Mutating an antibody Fv against a YlxR domain-containing protein

The starting design is an antibody Fv that sits with both chains on a YlxR domain-containing protein from Bacillota. Every structure and binding outcome here is a computer prediction, with nothing measured.

Target, possibly one domain of the protein: MKKKKIPLRKCIACGENKPKKELLRVVRKSDSDIEVDLTGKVNGRGAYICANLNCLNTVKKTKKLGKVLECEIPSKVYDELFKIISCDKQE

Starting Fv: VH: QVQLVQSGAEVKKPGSSVKVSCKASGYTKPSGRYSWVRQAPGQGLEYLGYILTITDFSNYNEKFKGRVTITADKSTSTAYMELSSLRSEDTAVYYCARHDFSVTPDKASYVWGQGTMVTVSS VL: DVVMTQSPLSLPVTLGQPASISCRSSQSLLYDGDYSFLNWFQQRPGQSPRRLIYKGSNHASGVPDRFSGSGSGTDFTLKISRVEAEDVGVYYCMQQFYIPETFGQGTKLEIK

Structure prediction before any mutation:
Amino acid sequence: MKKKKIPLRKCIACGENKPKKELLRVVRKSDSDIEVDLTGKVNGRGAYICANLNCLNTVKKTKKLGKVLECEIPSKVYDELFKIISCDKQE
Amino acid sequence: QVQLVQSGAEVKKPGSSVKVSCKASGYTKPSGRYSWVRQAPGQGLEYLGYILTITDFSNYNEKFKGRVTITADKSTSTAYMELSSLRSEDTAVYYCARHDFSVTPDKASYVWGQGTMVTVSS
Amino acid sequence: DVVMTQSPLSLPVTLGQPASISCRSSQSLLYDGDYSFLNWFQQRPGQSPRRLIYKGSNHASGVPDRFSGSGSGTDFTLKISRVEAEDVGVYYCMQQFYIPETFGQGTKLEIK
């Protein structure tokens, strides 16, 4: 049998390692340019969180996203993550 | 208005698989979150999983241990749920649902399909 | 998994009288100190479920004012101020904060 290596990333909220497609990526492209990366291809320092409200709430309360990315996170980034998880995002 | 139409009832043998479709119409956006829920005869509702079609991210109830696969085709606005290694306990009505959260309360929605009866018997 | 516990499981009510259903979550559903991600669904006999209440207390579109949701965190209540014949069915709470999403056992409302 052939074992396939699946790229894993750690969720900064719960600490579990999960396949990249199960996680949402936030990327810091520059000091003031932070965005949610749906492609996985945006260049910059990235952090991953599970696509659920519990993990989003945890990073928001603990400010872990800002700590990991070493910057202040605009509220619009949290709003975007919420919309993606809740399916309120427009294409 | 917004509508979800599911594929027809199926009768299956133990050990086989079933794939149920859920076609969305009336939405201005083809992307959404599609959840799958089942209800055994005379029983409550049980969650199977969902797909976020914008990212193709799926998540499943671990109870089904990889027996469930949820996919979507944005070009046809159709979500699918496949359940494999069927057992008699899997006999249920299978529902799809699409929901949108909104900060505007009157825009929030959670719409259910009509349900698909899947019967697993020898 | 987060356990959702409803009580009562069977609720016979006289037409025109109030009804109350409680739902308790094994873990807090409170998001950002503001919203609890708790839904209430109604399933009439032979029909698909429909959402009555979302985020603990918000009415879904087209839901009569006699339905109200309250509570936060772990304890939630659905109330019907005056039960009508069309209210017969099973009522479910569902949490949407943790994966997997989970339902309460259901409360069957009947007219006695």

H: and L: mark the heavy and light chains, and unprefixed residues are the target's. Numbering is sequential along each chain and follows no antibody scheme.

On the light chain, L:Tyr31, L:Phe37 and L:Phe97 cover a helical patch of Leu53, Asn54, Leu56, Asn57 and Phe82. The heavy chain meets Lys21, Glu22 and Ala51, along with the C-terminal stretch from Ile85 to Glu91. Each mutant is built on the best design so far, called the parent.

L:Asp32Leu replaces a CDR-L1 residue that forms a salt bridge with Lys60 and hydrogen-bonds to Asn57 through its backbone. The predicted outcome is a loss of binding. No reliable pose emerges, but losing the charge pair is a plausible cause.

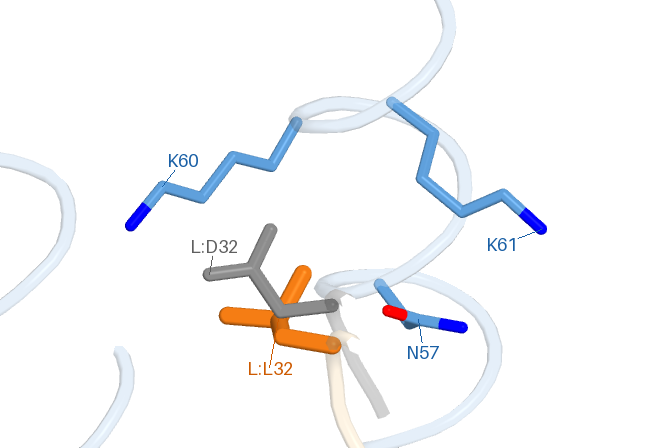
L:Asp32Leu near Asn57 and Lys60, with the old side chain gray, the new one orange and target residues blue. In every panel, a dashed line is a polar contact in that particular model; only those that persist from model to model count as bonds in the text.

L:Phe37Tyr and L:Tyr98His change one ring lying on Leu53 and Phe82 and another lying on Asn54. Afterward, the modelled binder holds on about as tightly as the parent, which stays. Both new rings keep those partners, suggesting tolerance for similar aromatics. Elsewhere, H:Thr55 meets Leu38 and H:Lys65 pairs with Glu22, to no net benefit.

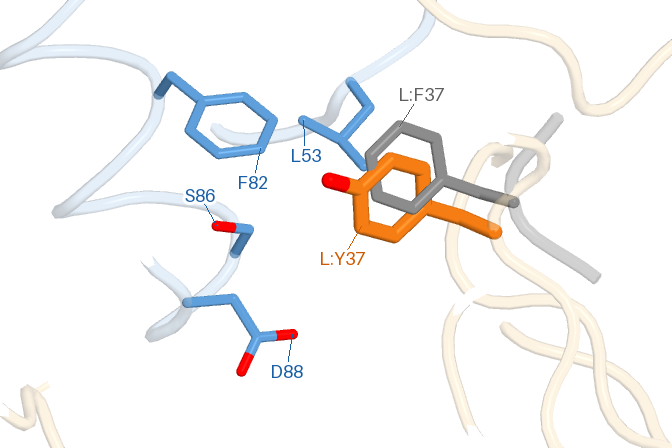
L:Phe37Tyr near Leu53 and Phe82.

H:Lys29Thr and H:Asp100Phe alter marginal contacts, the first with Gln90 and the second with Ser86 and Cys87. In predicted standing, this pair matches the parent, and it is not kept. The pose shifts and H:Ile54 reaches Leu38, but H:Thr29 has no stable partner and H:Phe100 only grazes Cys87, so probably neither adds much.

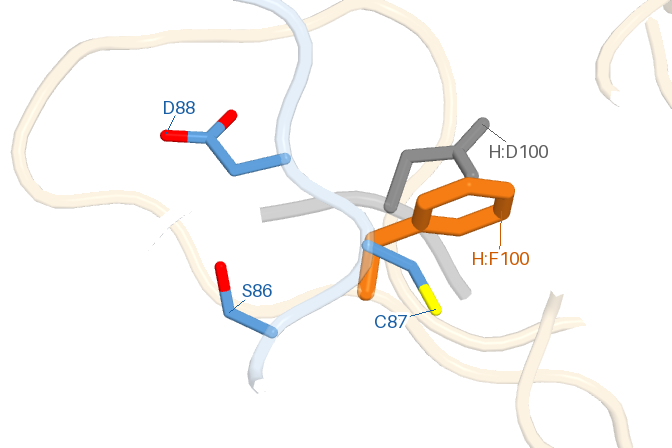
H:Asp100Phe near Ser86, Cys87 and Asp88.

L:Gln96Tyr enlarges a CDR-L3 residue that just brushes Leu53. The binder bearing it is predicted to underperform the parent. Its placement is uncertain, and the contacts don't explain the loss.

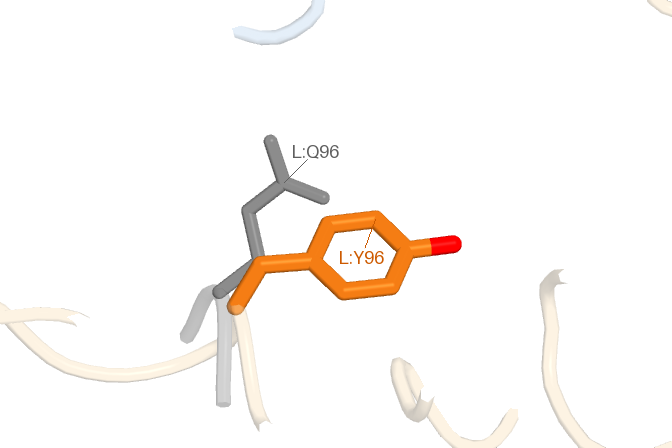
L:Gln96Tyr, with no target residue close enough to draw.

H:Asp100Glu lengthens the acid beside Ser86 and Cys87, while L:Phe97Leu removes a ring from Leu53, Asn54 and Asn57. Against the target, this form is computed to do worse than the parent. There is no dependable pose; lost ring packing could be responsible, though the pair doesn't isolate it.

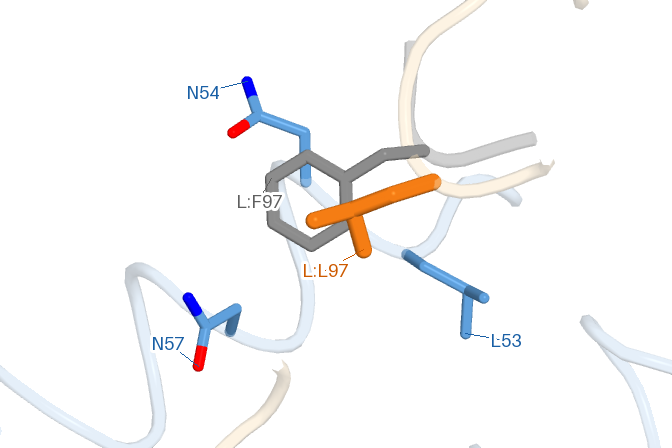
L:Phe97Leu near Leu53, Asn54 and Asn57.

H:Asp106Asn and H:Ala108Asn change CDR-H3 residues that have no steady target contact. The predicted outcome is a gain in binding, and this mutant becomes the parent. In a shifted pose, H:Asn108 hydrogen-bonds to Asp88 and H:Asn106 skims Lys89 and Glu91. H:Phe101 moves from Ser86 to Asp88, H:His99 meets Cys87, and H:Ile54 meets Leu38. Removing a negative charge and adding hydrogen-bond donors likely suits this acidic tail, though neither mutation can be credited alone.

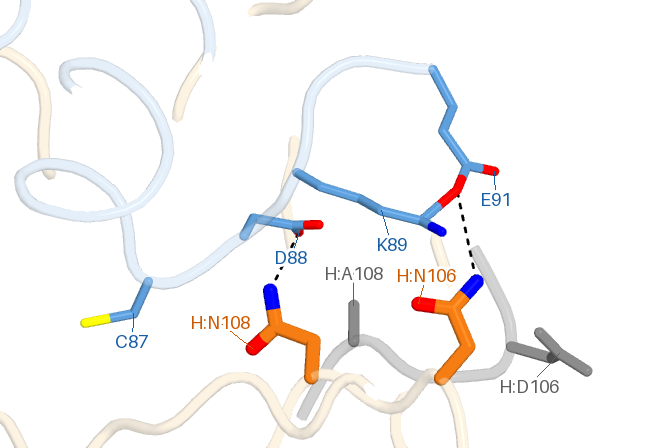
H:Asp106Asn and H:Ala108Asn near Asp88, Lys89 and Glu91.

H:Thr55Ile and L:Leu30Gly replace residues lightly touching Leu38 and Asn57, respectively. After these mutations, the binder is expected to hold far more loosely than the parent. The pose is unresolved. Extra bulk near Leu38 or a floppier CDR-L1 could each be the cause.

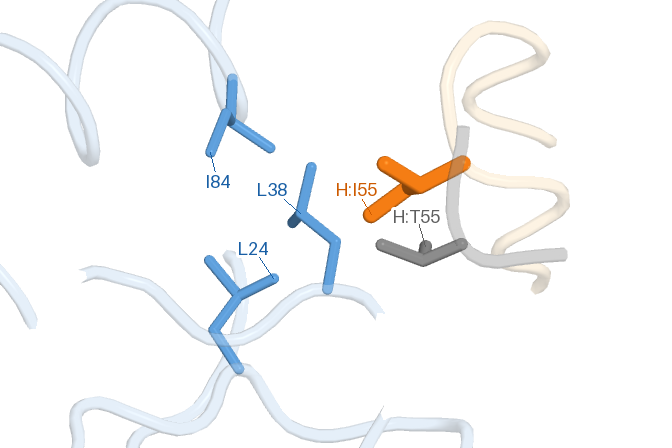
H:Thr55Ile near Leu24, Leu38 and Ile84.

H:Arg33His shortens a residue hydrogen-bonded to the Ile85 backbone, and H:Asn106Gly removes a side chain skimming Lys89 and Glu91. This pair's predicted standing is far below the parent's, with no trustworthy pose. Histidine may not reach Ile85, or glycine may loosen CDR-H3.

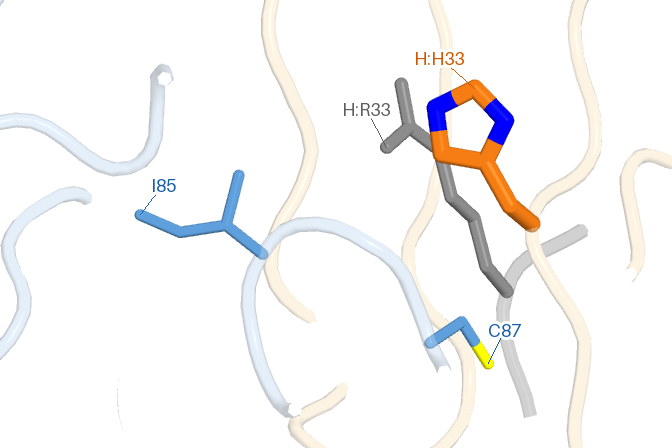
H:Arg33His near Ile85 and Cys87.

L:Tyr35Pro replaces a CDR-L1 residue hydrogen-bonded to the Glu91 backbone. The binder bearing it is predicted to underperform the parent badly and cannot be placed reliably. Proline donates no hydrogen bond and constrains the backbone, so it may both lose the contact and distort the loop.

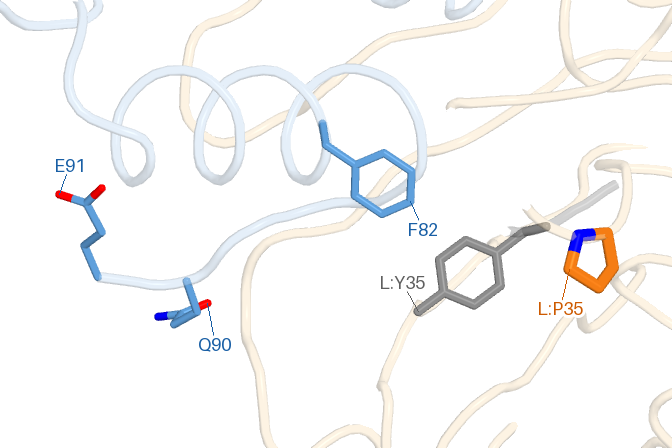
L:Tyr35Pro near Phe82, Gln90 and Glu91.

L:Tyr31Trp enlarges the ring lying across Leu53, Leu56, Asn57 and Phe82, and L:Tyr98His changes the one on Asn54. Against the target, this form is computed to do far worse than the parent, with no clear pose. Since L:Tyr98His was tolerated in an earlier pair, an oversized tryptophan is the likelier cause, though unproven.

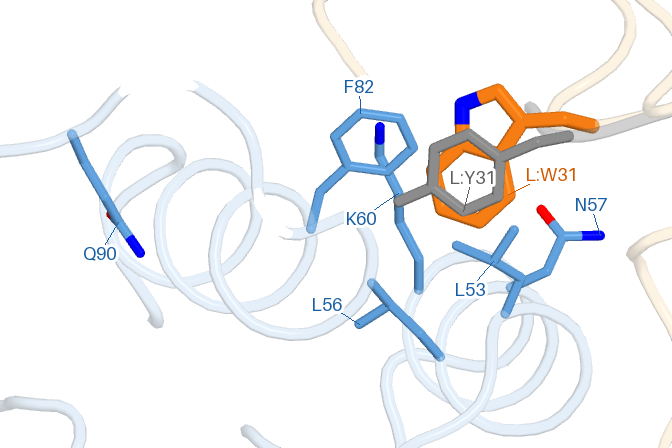
L:Tyr31Trp near Leu53, Leu56, Asn57 and Phe82.

H:Thr55Ala trims the CDR-H2 residue that grazes Leu38. The predicted outcome is a large gain in binding, and the mutation is carried forward. H:Ala55 now rests against Leu38 and H:Asn108 adds a hydrogen bond to the Cys87 backbone, while L:Asp32 loses one to Gln90. A small nonpolar side chain probably lets the loop settle closer than branched threonine or isoleucine can.

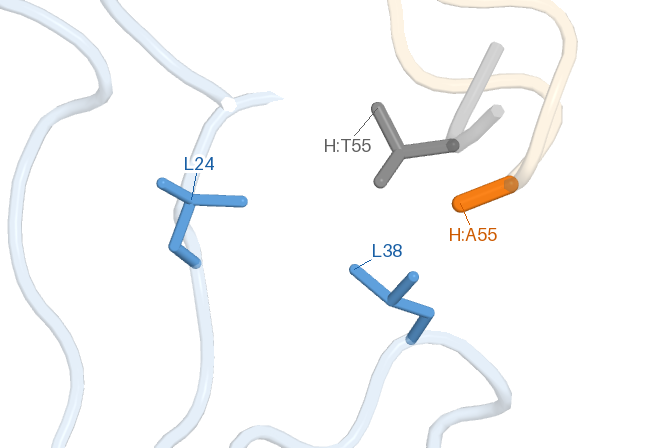
H:Thr55Ala near Leu24 and Leu38.

L:Phe97Leu, now alone, replaces the residue that covers Leu53, Asn54 and Asn57 and makes backbone hydrogen bonds with the first two. Afterward, the modelled binder holds far more loosely than the parent. Leucine still contacts Leu53 and Asn54 but loses Asn57 and the Leu53 backbone bond, and contacts elsewhere with Ser86, Cys87 and Asp88 go too. The broad ring seems to help seat the whole Fv.

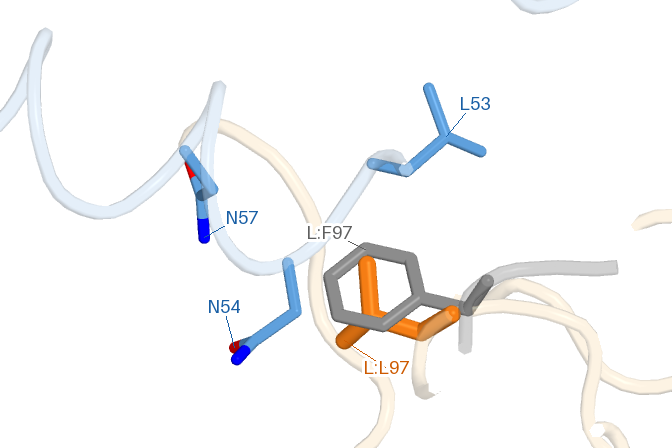
L:Phe97Leu beside Leu53, Asn54 and Asn57.

H:His99Ser shrinks the residue against Cys87, and H:Phe101Trp enlarges the one against Asp88 and Lys89. In predicted standing, the pair falls below the parent. Both new side chains only brush the tail, H:Asn108 loses its Cys87 bond, and H:Phe57 leaves Glu22 and Ala51. The original rings probably fit the tail better, though their contributions can't be separated.

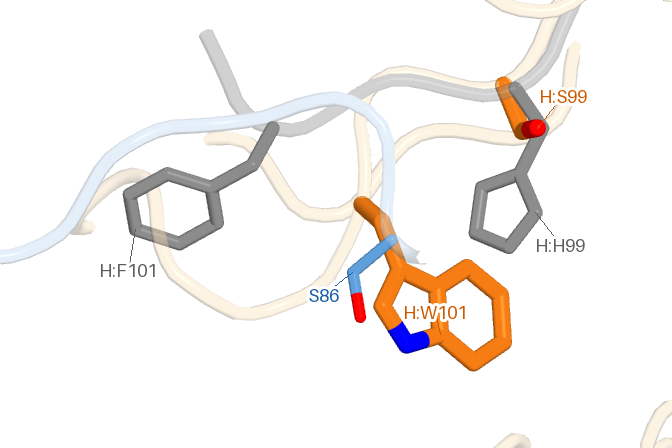
H:His99Ser and H:Phe101Trp near Ser86, with the old binder laid onto the new pose.

L:Tyr98Arg and L:Ile99Arg put positive charges at positions resting on Asn54 and Asn52. The binder bearing them is predicted to underperform the parent by a wide margin. L:Arg98 gains a hydrogen bond to Asn54, but L:Arg99 lies close to Lys18, and H:Asn108 loses its bonds to Cys87 and Asp88. Repulsion from Lys18 may contribute.

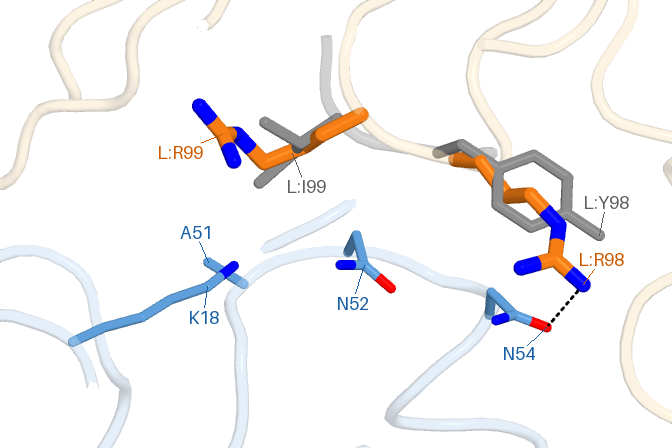
L:Tyr98Arg and L:Ile99Arg near Lys18, Asn52 and Asn54.

L:Tyr31Arg swaps the ring on Leu53, Leu56, Asn57 and Phe82 for a flexible, charged side chain. Against the target, this form is computed to fare far worse than the parent, and its pose is uncertain. Taken with the tryptophan mutant, this suggests that the largely hydrophobic patch prefers a tyrosine-sized ring.

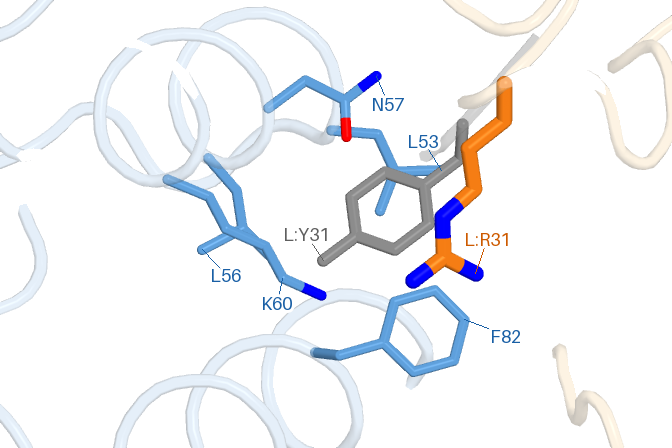
L:Tyr31Arg near Leu53, Leu56, Lys60 and Phe82.

L:Phe97Asn puts a small polar residue in place of the ring on Leu53, Asn54 and Asn57, while L:Tyr98Phe removes the hydroxyl from its neighbor on Asn54. The predicted outcome is a large loss of binding, without a reliable pose. Given the leucine result, losing L:Phe97 could suffice, but L:Tyr98Phe is untested alone.

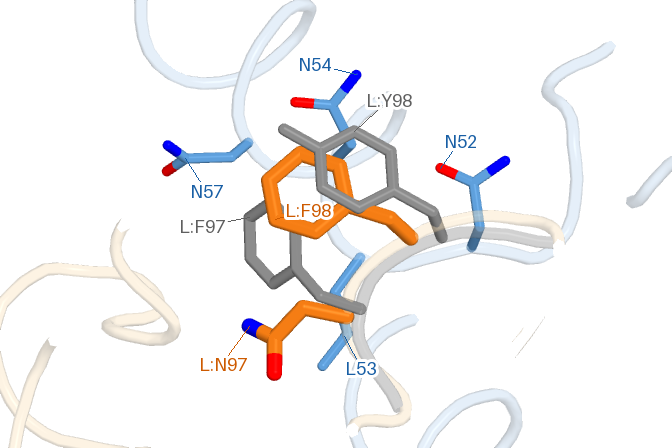
L:Phe97Asn and L:Tyr98Phe near Leu53, Asn54 and Asn57.

H:Phe57Val shrinks the residue against Lys21, Glu22, Leu23 and Ala51, and L:Gln96Tyr again changes the one brushing Leu53. After both, the binder is predicted to hold far more tightly than the parent, and both are kept. H:Val57 contacts Glu22 and Leu23, while L:Tyr96 only grazes Leu53 and Ser86. H:Ile54 gains Ile84, L:Asp32 regains its Gln90 bond, and L:Phe37 leaves Ser86. Valine may let CDR-H2 settle better. However, L:Gln96Tyr was unfavorable alone on a different parent, so its role here is unclear.

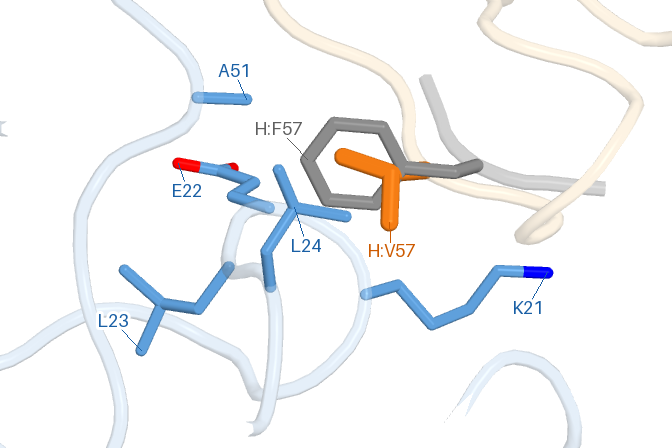
H:Phe57Val near Lys21, Glu22, Leu23 and Ala51.

The best design overall carries H:Thr55Ala, H:Phe57Val, H:Asp106Asn, H:Ala108Asn and L:Gln96Tyr, and is predicted to bind far better than the start.

Its sequence: VH: QVQLVQSGAEVKKPGSSVKVSCKASGYTKPSGRYSWVRQAPGQGLEYLGYILTIADVSNYNEKFKGRVTITADKSTSTAYMELSSLRSEDTAVYYCARHDFSVTPNKNSYVWGQGTMVTVSS VL: DVVMTQSPLSLPVTLGQPASISCRSSQSLLYDGDYSFLNWFQQRPGQSPRRLIYKGSNHASGVPDRFSGSGSGTDFTLKISRVEAEDVGVYYCMQYFYIPETFGQGTKLEIK

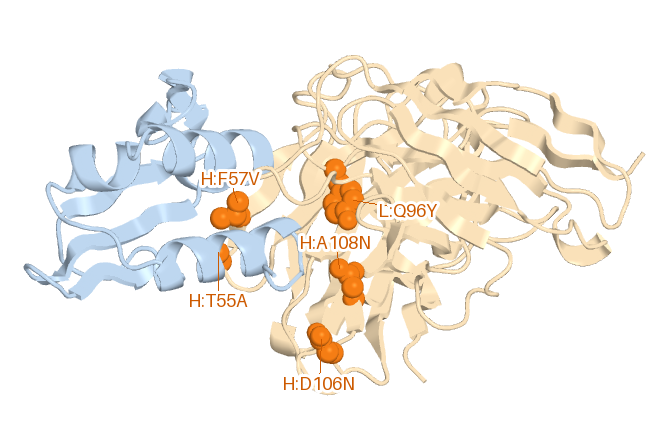
The final complex, with the target pale blue, the binder pale orange and side chains that differ from the start as orange spheres.

For this target, the predictions favor light-chain aromatics on the helical patch around Leu53: tyrosine at L:31, phenylalanine at L:97, and phenylalanine or tyrosine at L:37, with L:Asp32 alongside to pair with Lys60. In CDR-H2 they favor compact nonpolar residues, namely alanine at H:55 against Leu38 and, in company with L:Tyr96, valine at H:57 against Glu22 and Leu23. Along the C-terminal stretch they favor H:Arg33 bonding to the Ile85 backbone, the rings of H:His99 and H:Phe101, and the neutral amide pair at H:106 and H:108.

They argue against removing the L:Phe97 ring or the L:Asp32 charge, putting arginine at L:31 or proline at L:35, and placing a pair of arginines at L:98 and L:99, toward Lys18. Both glycine mutants also fare badly in the predictions, although each carries a second mutation that may share the blame.